# A nanobody against the helical face of an Hpt domain

The nanobody covers a mostly helical surface on an Hpt domain protein from Alphaproteobacteria, where exposed hydrophobic side chains lie among polar and charged ones.

Target sequence: MSSLQPNGDDPIDLAHLDNFTSGDKTLQSDVLKLFLDHVPAYLDQLDDTTSDQRKEQLHRLKGTARSVGAWPLAKLAEKAEQADFDEQLPLIRAMREEFARLKAFLP

Starting nanobody: EVQLVESGGGLVQAGGSLRLSCAASGSTISDNPVGWYRQAPGKQRVVVASIFTEDLIFYSNSVKGRFTISRDNAKNTVYLQMNSLKPEDTAVYYCWLSDPNGQKYWGQGTQVTVSS

This is the structural model for those sequences.
Amino acid sequence: MSSLQPNGDDPIDLAHLDNFTSGDKTLQSDVLKLFLDHVPAYLDQLDDTTSDQRKEQLHRLKGTARSVGAWPLAKLAEKAEQADFDEQLPLIRAMREEFARLKAFLP
Amino acid sequence: EVQLVESGGGLVQAGGSLRLSCAASGSTISDNPVGWYRQAPGKQRVVVASIFTEDLIFYSNSVKGRFTISRDNAKNTVYLQMNSLKPEDTAVYYCWLSDPNGQKYWGQGTQVTVSS
């Protein structure tokens, strides 16, 4: 895991995160923990919100995912943000699956 | 062209307070992760505080409870309120912003010196 080179399909770009934390592995772990703790709440809010609030929460989740290098999750959030209301639910479901894949990828 | 300009640094006695400002142009702070790093003499630049979203704000353990990051979207400005300053807080403080493509931008830095 720690010596793995980034791949295009990886759920998170650890090199990006390493640059963000300036190589401080304790800080990297703290930032990841904070991200992982908050994403479920973002996803839960998507189920219980109006169309306008949902777009805002998707925008926030996209930005958060980008900041830690979770590019596949960010792309799904972007697609969902731009989608019509009826098309958002399958994309949000895909985001939950992607988040599960991201969690399984991390130690 | 994204530019970040820090201000508010200076010399302060231990236990004192300072407020740093970072004015951004060429990009909006409301849509992008923003934060503060610091670099002590001979050390690597390390994160101090970051706003990823309004709901996701990070502080390093060494400053938690003493420093507060905030932003004023109307002025496109990020702040760092630093209370209960210690000599170990002495560093050059840098503002940063990450755009939607993951490109990071840095200010020129502002010196904070905390004397005993």

All structures here are computed, and the effect of each replacement is inferred from those predictions rather than measured. Numbering is sequential along each chain, not by an antibody scheme.

The starting design is the first lead. Its CDR2 spans the target from Phe20 and Leu27 to Arg60 and Ser67, with support from CDR1, CDR3 and the framework. Each variant is built on the current lead, and only improvements are carried forward.

## CDR2 across the helices

Once F52H+D55K+F58L+P100G is in the sequence, predicted affinity is lower. The binder's Phe52 and Phe58 normally cover hydrophobic target residues, including Phe20 and Val31, while its Asp55 pairs with the target's Arg60. Lost packing and charge repulsion are plausible causes, but the variant cannot be placed reliably.

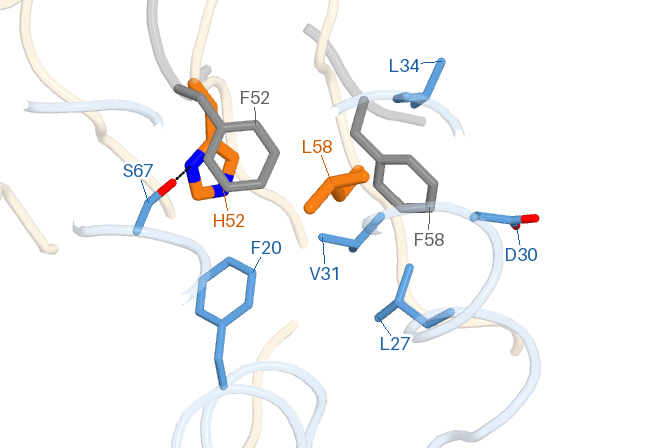
F58L and F52H near the target's Phe20, Leu27 and Val31, with old side chains gray, new ones orange and target residues blue. Here and below, any dashes link polar atoms that lie close in one sampled model; the text goes by what most predictions agree on, which may be fewer bonds.

Computed affinity after D55G stands below that of the current lead. Glycine cannot form the salt bridge to the target's Arg60 and may also loosen CDR2, though the new binding geometry is uncertain.

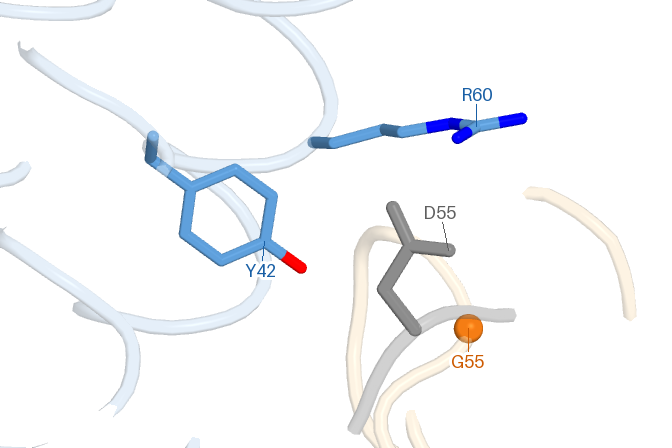
D55G laid onto the earlier design's pose, beside the target's Tyr42 and Arg60.

The binder is changed by S50N+F52R+L56N, and predicted binding is impaired. No dependable complex emerges. In the lead, the binder's Phe52 meets the target's Phe20 and Val31, and its Leu56 meets the target's Leu34, so polar substitutes may be costly to bury.

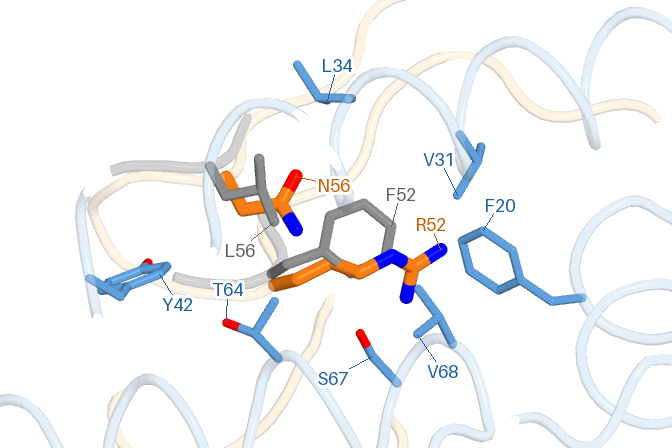
F52R and L56N overlaid on the earlier pose, near the target's Phe20, Val31 and Leu34.

With F52M+L56M+G102R+K104W, modelled binding gets better, and this variant becomes the lead. The binder's Met52 retains the target's Phe20 and Ser67, its Met56 additionally reaches the target's Phe35, and its Trp104 adds the target's His16. The new Arg102 has no consistent partner. Flexible, nonpolar methionines may fit the helices well, but no single replacement can take the credit.

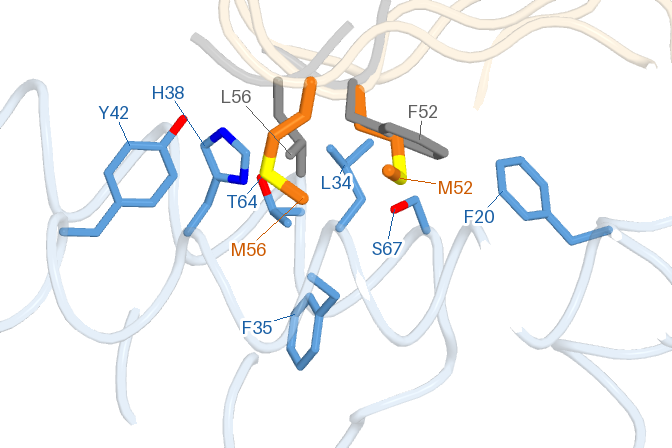
L56M and F52M among the target's Phe20, Leu34, Phe35 and Ser67.

## CDR1 and CDR3 on the flanks

P100T seems to leave predicted affinity intact. Both proline and threonine rest against the target's Arg66, suggesting that this CDR3 position does not need a rigid ring.

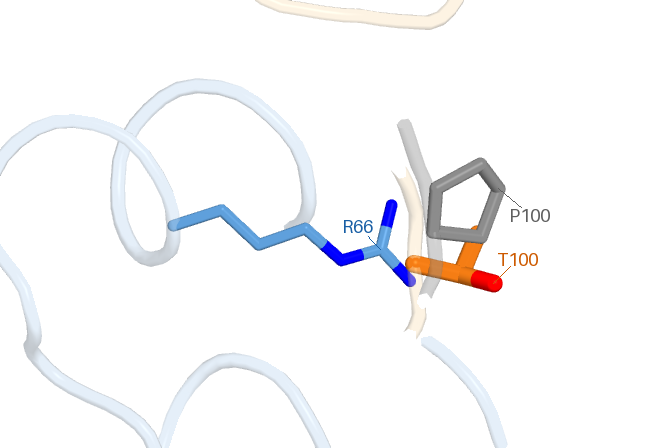
P100T beside the target's Arg66.

Relative to the current lead, N32L+M52L+W104F is expected to bind about the same. The binder's Leu52 keeps methionine's partners, and its residue 32 still only grazes the target's Arg66. Its Phe104 loses the packing against the target's Phe20, perhaps offset by a new contact between binder Phe58 and target Leu34.

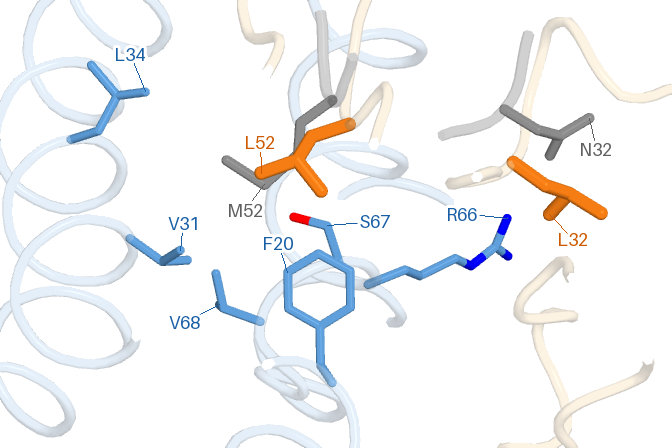
M52L and N32L with the target's Phe20, Arg66 and Ser67.

Once D31S+F58Y+W104F is in place, predicted affinity is much lower, and the binder has no trustworthy placement. In the lead, binder Asp31 hydrogen-bonds to target His59, and binder Phe58 lies against target Phe20, Leu27 and Val31. Serine may fall short of the histidine, or tyrosine may bury a hydroxyl unfavorably. W104F was tolerated earlier, but in different company.

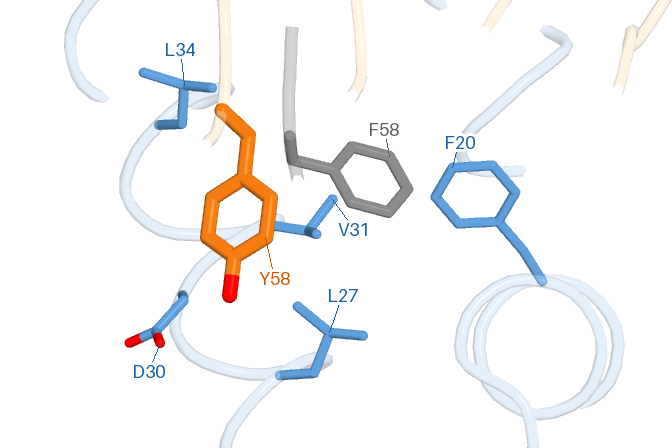
F58Y near the target's Phe20, Leu27 and Val31.

## Around the target's Phe20 and Arg60

Predicted affinity after S50L+T53F+P100G stands above that of the current lead, so all three are kept. The binder's Leu50 packs against the target's Phe20, which serine hardly reached. Its Phe53 gives up a hydrogen bond to the target's Tyr42 and lies on the target's Arg60 and Thr64, while Gly100 in CDR3 largely releases the target's Arg66. Added nonpolar burial plausibly outweighs these losses.

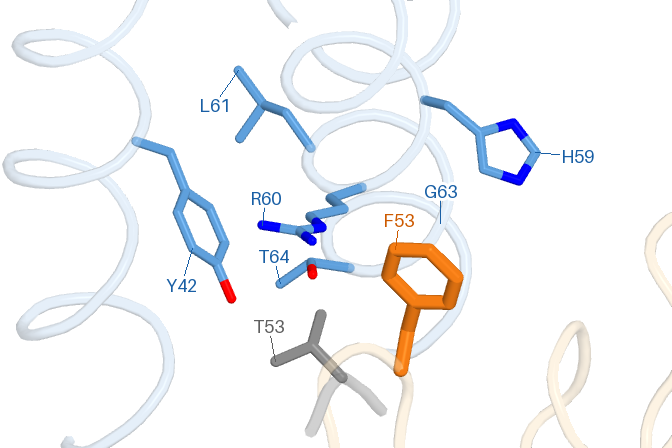
T53F among the target's Tyr42, Arg60 and Thr64.

The binder next receives L50I+F53Y+Y59F+W104R, and what follows is a large predicted impairment. Its Ile50 still touches the target's Phe20, and its residue 59 remains marginal. However, binder Tyr53 loses target Thr64, and both Arg104 and Met52 in the binder lose target Phe20. More polar side chains may disrupt this packing, though their effects cannot be separated.

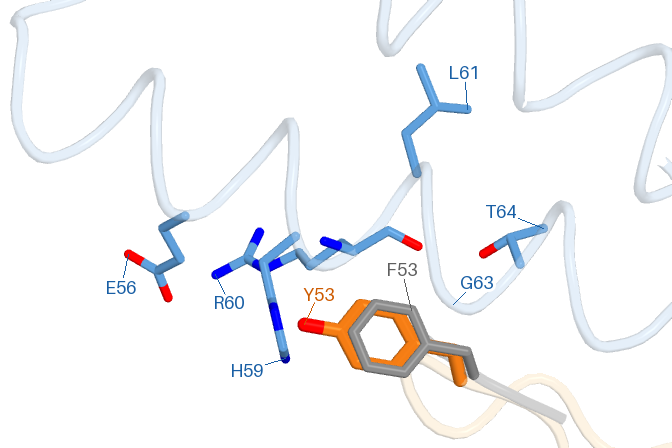
F53Y near the target's His59, Arg60 and Thr64.

When it comes to N101D, computed binding stays where it was. Neither side chain at this CDR3 position holds a contact with the target, which may be why the added charge matters little.

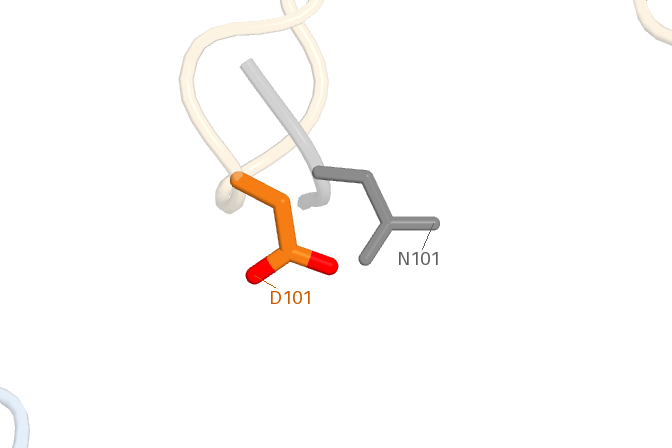
N101D, with no target residue close enough to be drawn.

F53I+E54G+R102Y seems to diminish predicted affinity. The binder's Ile53 loses the target's Thr64, and removing its Glu54 costs a salt bridge to the target's Arg60 and contact with the target's Tyr42. A new contact between binder Tyr102 and target Arg66 apparently does not compensate.

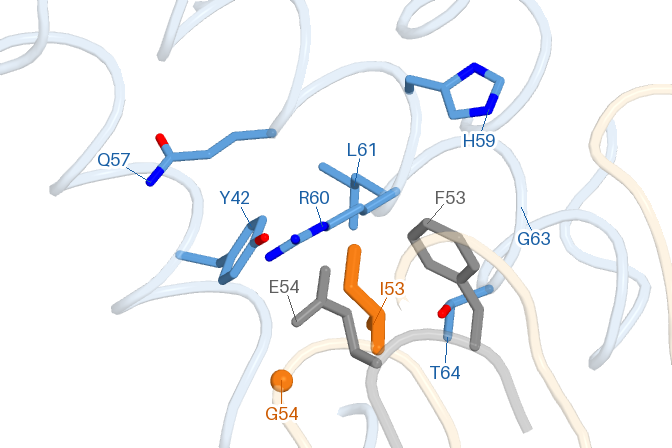
F53I and E54G beside the target's Tyr42, Arg60 and Thr64.

Relative to the current lead, L50Q is predicted to bind worse. Glutamine still touches the target's Phe20 and even hydrogen-bonds to its backbone. That bond may not repay the cost of stripping water from an amide, a cost leucine avoids.

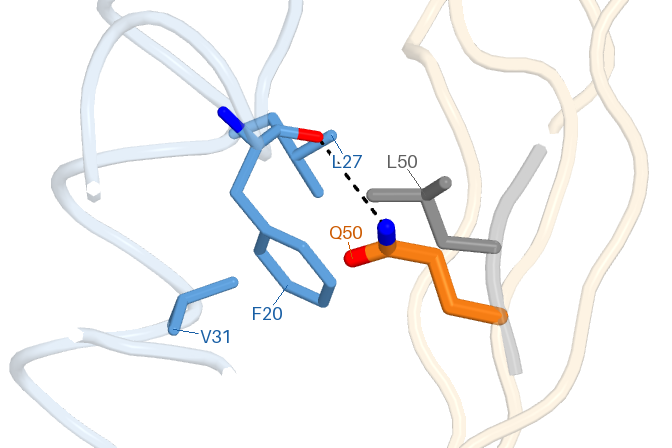
L50Q with the target's Phe20, Leu27 and Val31.

## The rim of the interface

Once N32L alone is in the sequence, predicted affinity is higher, giving a new lead. Neither side chain at this CDR1 position steadily touches the target, so contacts do not explain the gain. The same replacement belonged to a neutral combination earlier, a reminder that a group's outcome need not describe each member.

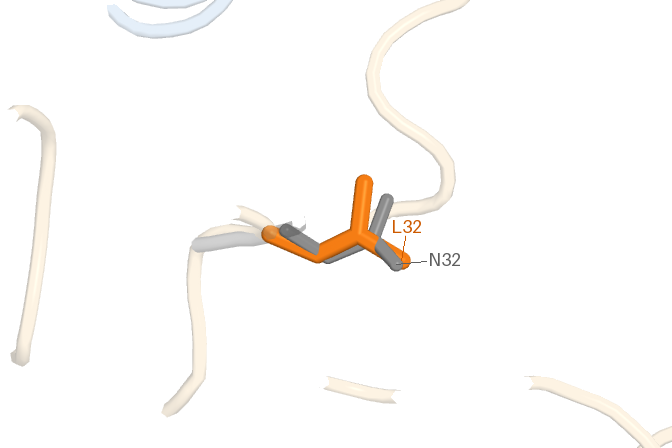
N32L, with no target residue near enough to show.

Modelled affinity after R102Y falls below that of the current lead. Tyrosine keeps arginine's contact with the target's Trp71 and adds a hydrogen bond to the target's Arg66, so contacts alone would mislead. Arginine's positive charge may better suit that aromatic ring and the target's nearby Asp13.

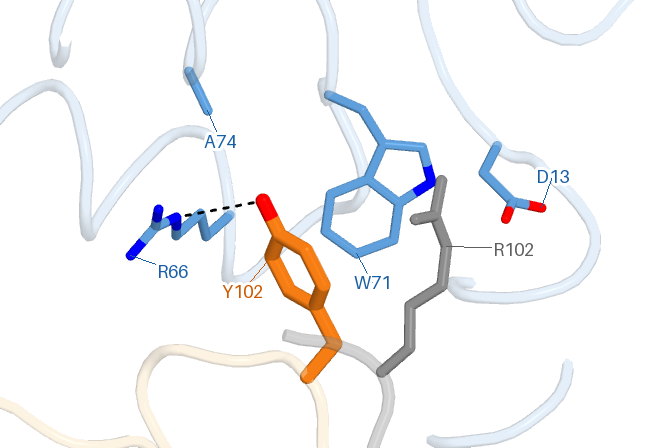
R102Y among the target's Asp13, Arg66 and Trp71.

## The binder's central aromatic residues

The binder is changed by F53T, and predicted binding suffers greatly. In the current lead, the ring reaches the target's Leu34, Phe35, Thr64 and Val68, whereas threonine meets only the target's Gly63 and Thr64. This isolated reversal suggests that a large hydrophobic side chain is needed to fill the space between the helices.

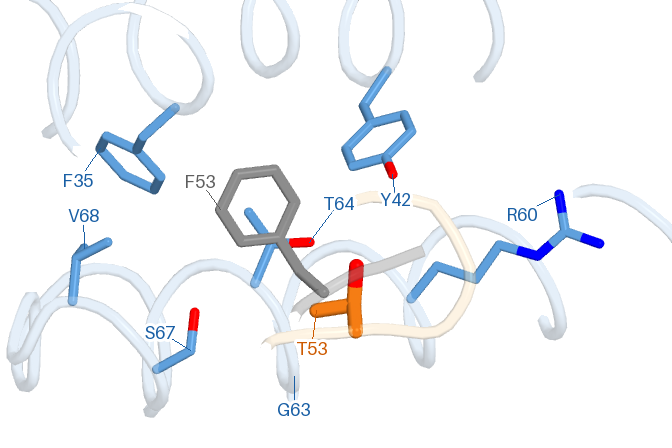
F53T near the target's Phe35, Thr64 and Val68.

As for F58V, computed binding gets better, and valine is carried forward. It retains the target's Leu27, Asp30 and Val31 but gives up Leu34. Elsewhere some contacts vanish, while binder Asp31 gains a hydrogen bond to target His59 and binder Met56 reaches target Phe35. The smaller side chain may let the whole interface settle differently.

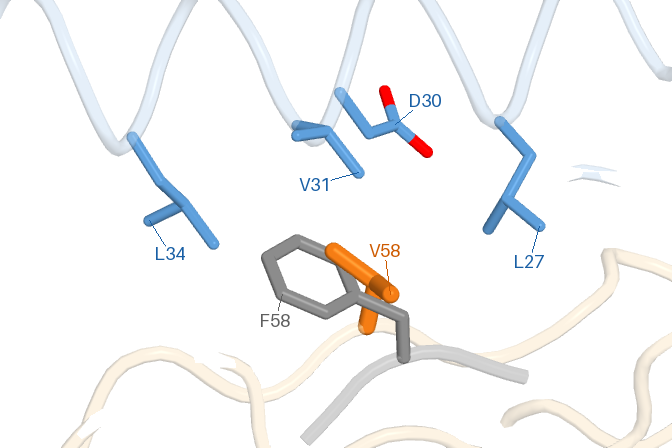
F58V against the target's Leu27, Asp30, Val31 and Leu34.

W96E appears to leave predicted affinity intact and is not kept. This CDR3 tryptophan now only brushes the target's Phe20, and glutamate instead hydrogen-bonds to the target's Asn19. Packing gained and lost elsewhere may roughly cancel.

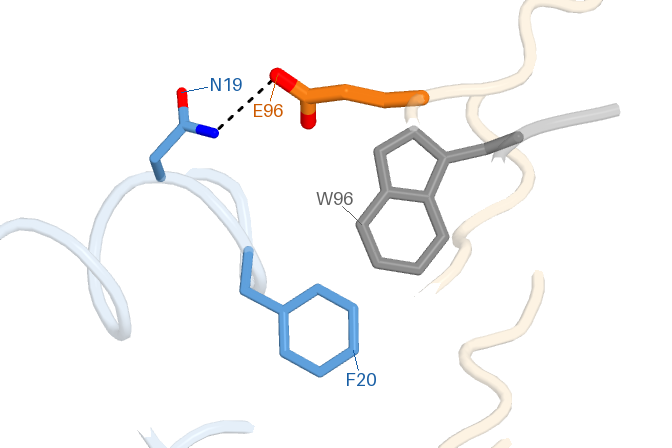
W96E beside the target's Asn19 and Phe20.

## The whole interface

The best design carries N32L+S50L+F52M+T53F+L56M+F58V+P100G+G102R+K104W. Its interface is modelled with confidence, and it is predicted to bind far better than the start.

Final sequence: EVQLVESGGGLVQAGGSLRLSCAASGSTISDLPVGWYRQAPGKQRVVVALIMFEDMIVYSNSVKGRFTISRDNAKNTVYLQMNSLKPEDTAVYYCWLSDGNRQWYWGQGTQVTVSS

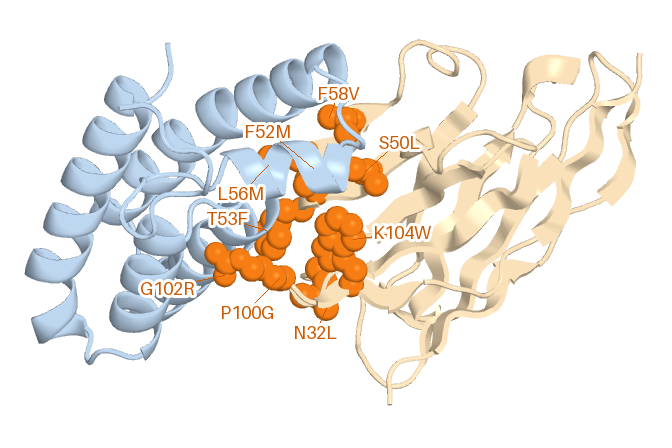
The final complex, with the target pale blue, the binder pale orange and side chains that differ from the start as orange spheres.

The predictions favor a largely nonpolar CDR2. The clearest case is phenylalanine at binder position 53, against the target's Arg60, Gly63 and Thor64. Single replacements also support leucine at 50 on the target's Phe20, and compact valine at 58 beside the target's Leu27 and Val31. Methionines at binder positions 52 and 56 and tryptophan at 104 are supported only in combination, and leucine at 52 with phenylalanine at 104 appears tolerable.

Around this core, the predictions favor the binder's Leu32, for unclear reasons, and its Arg102, which meets the target's Asp13 and Trp71. The final model also pairs binder Asp31, Glu54 and Lys64 with target His59, Arg60 and Asp30, respectively. The predictions argue against shrinking binder position 53, removing acidic side chains near the target's Arg60, and putting polar groups on the hydrophobic patch around its Phe20, even where a new hydrogen bond forms.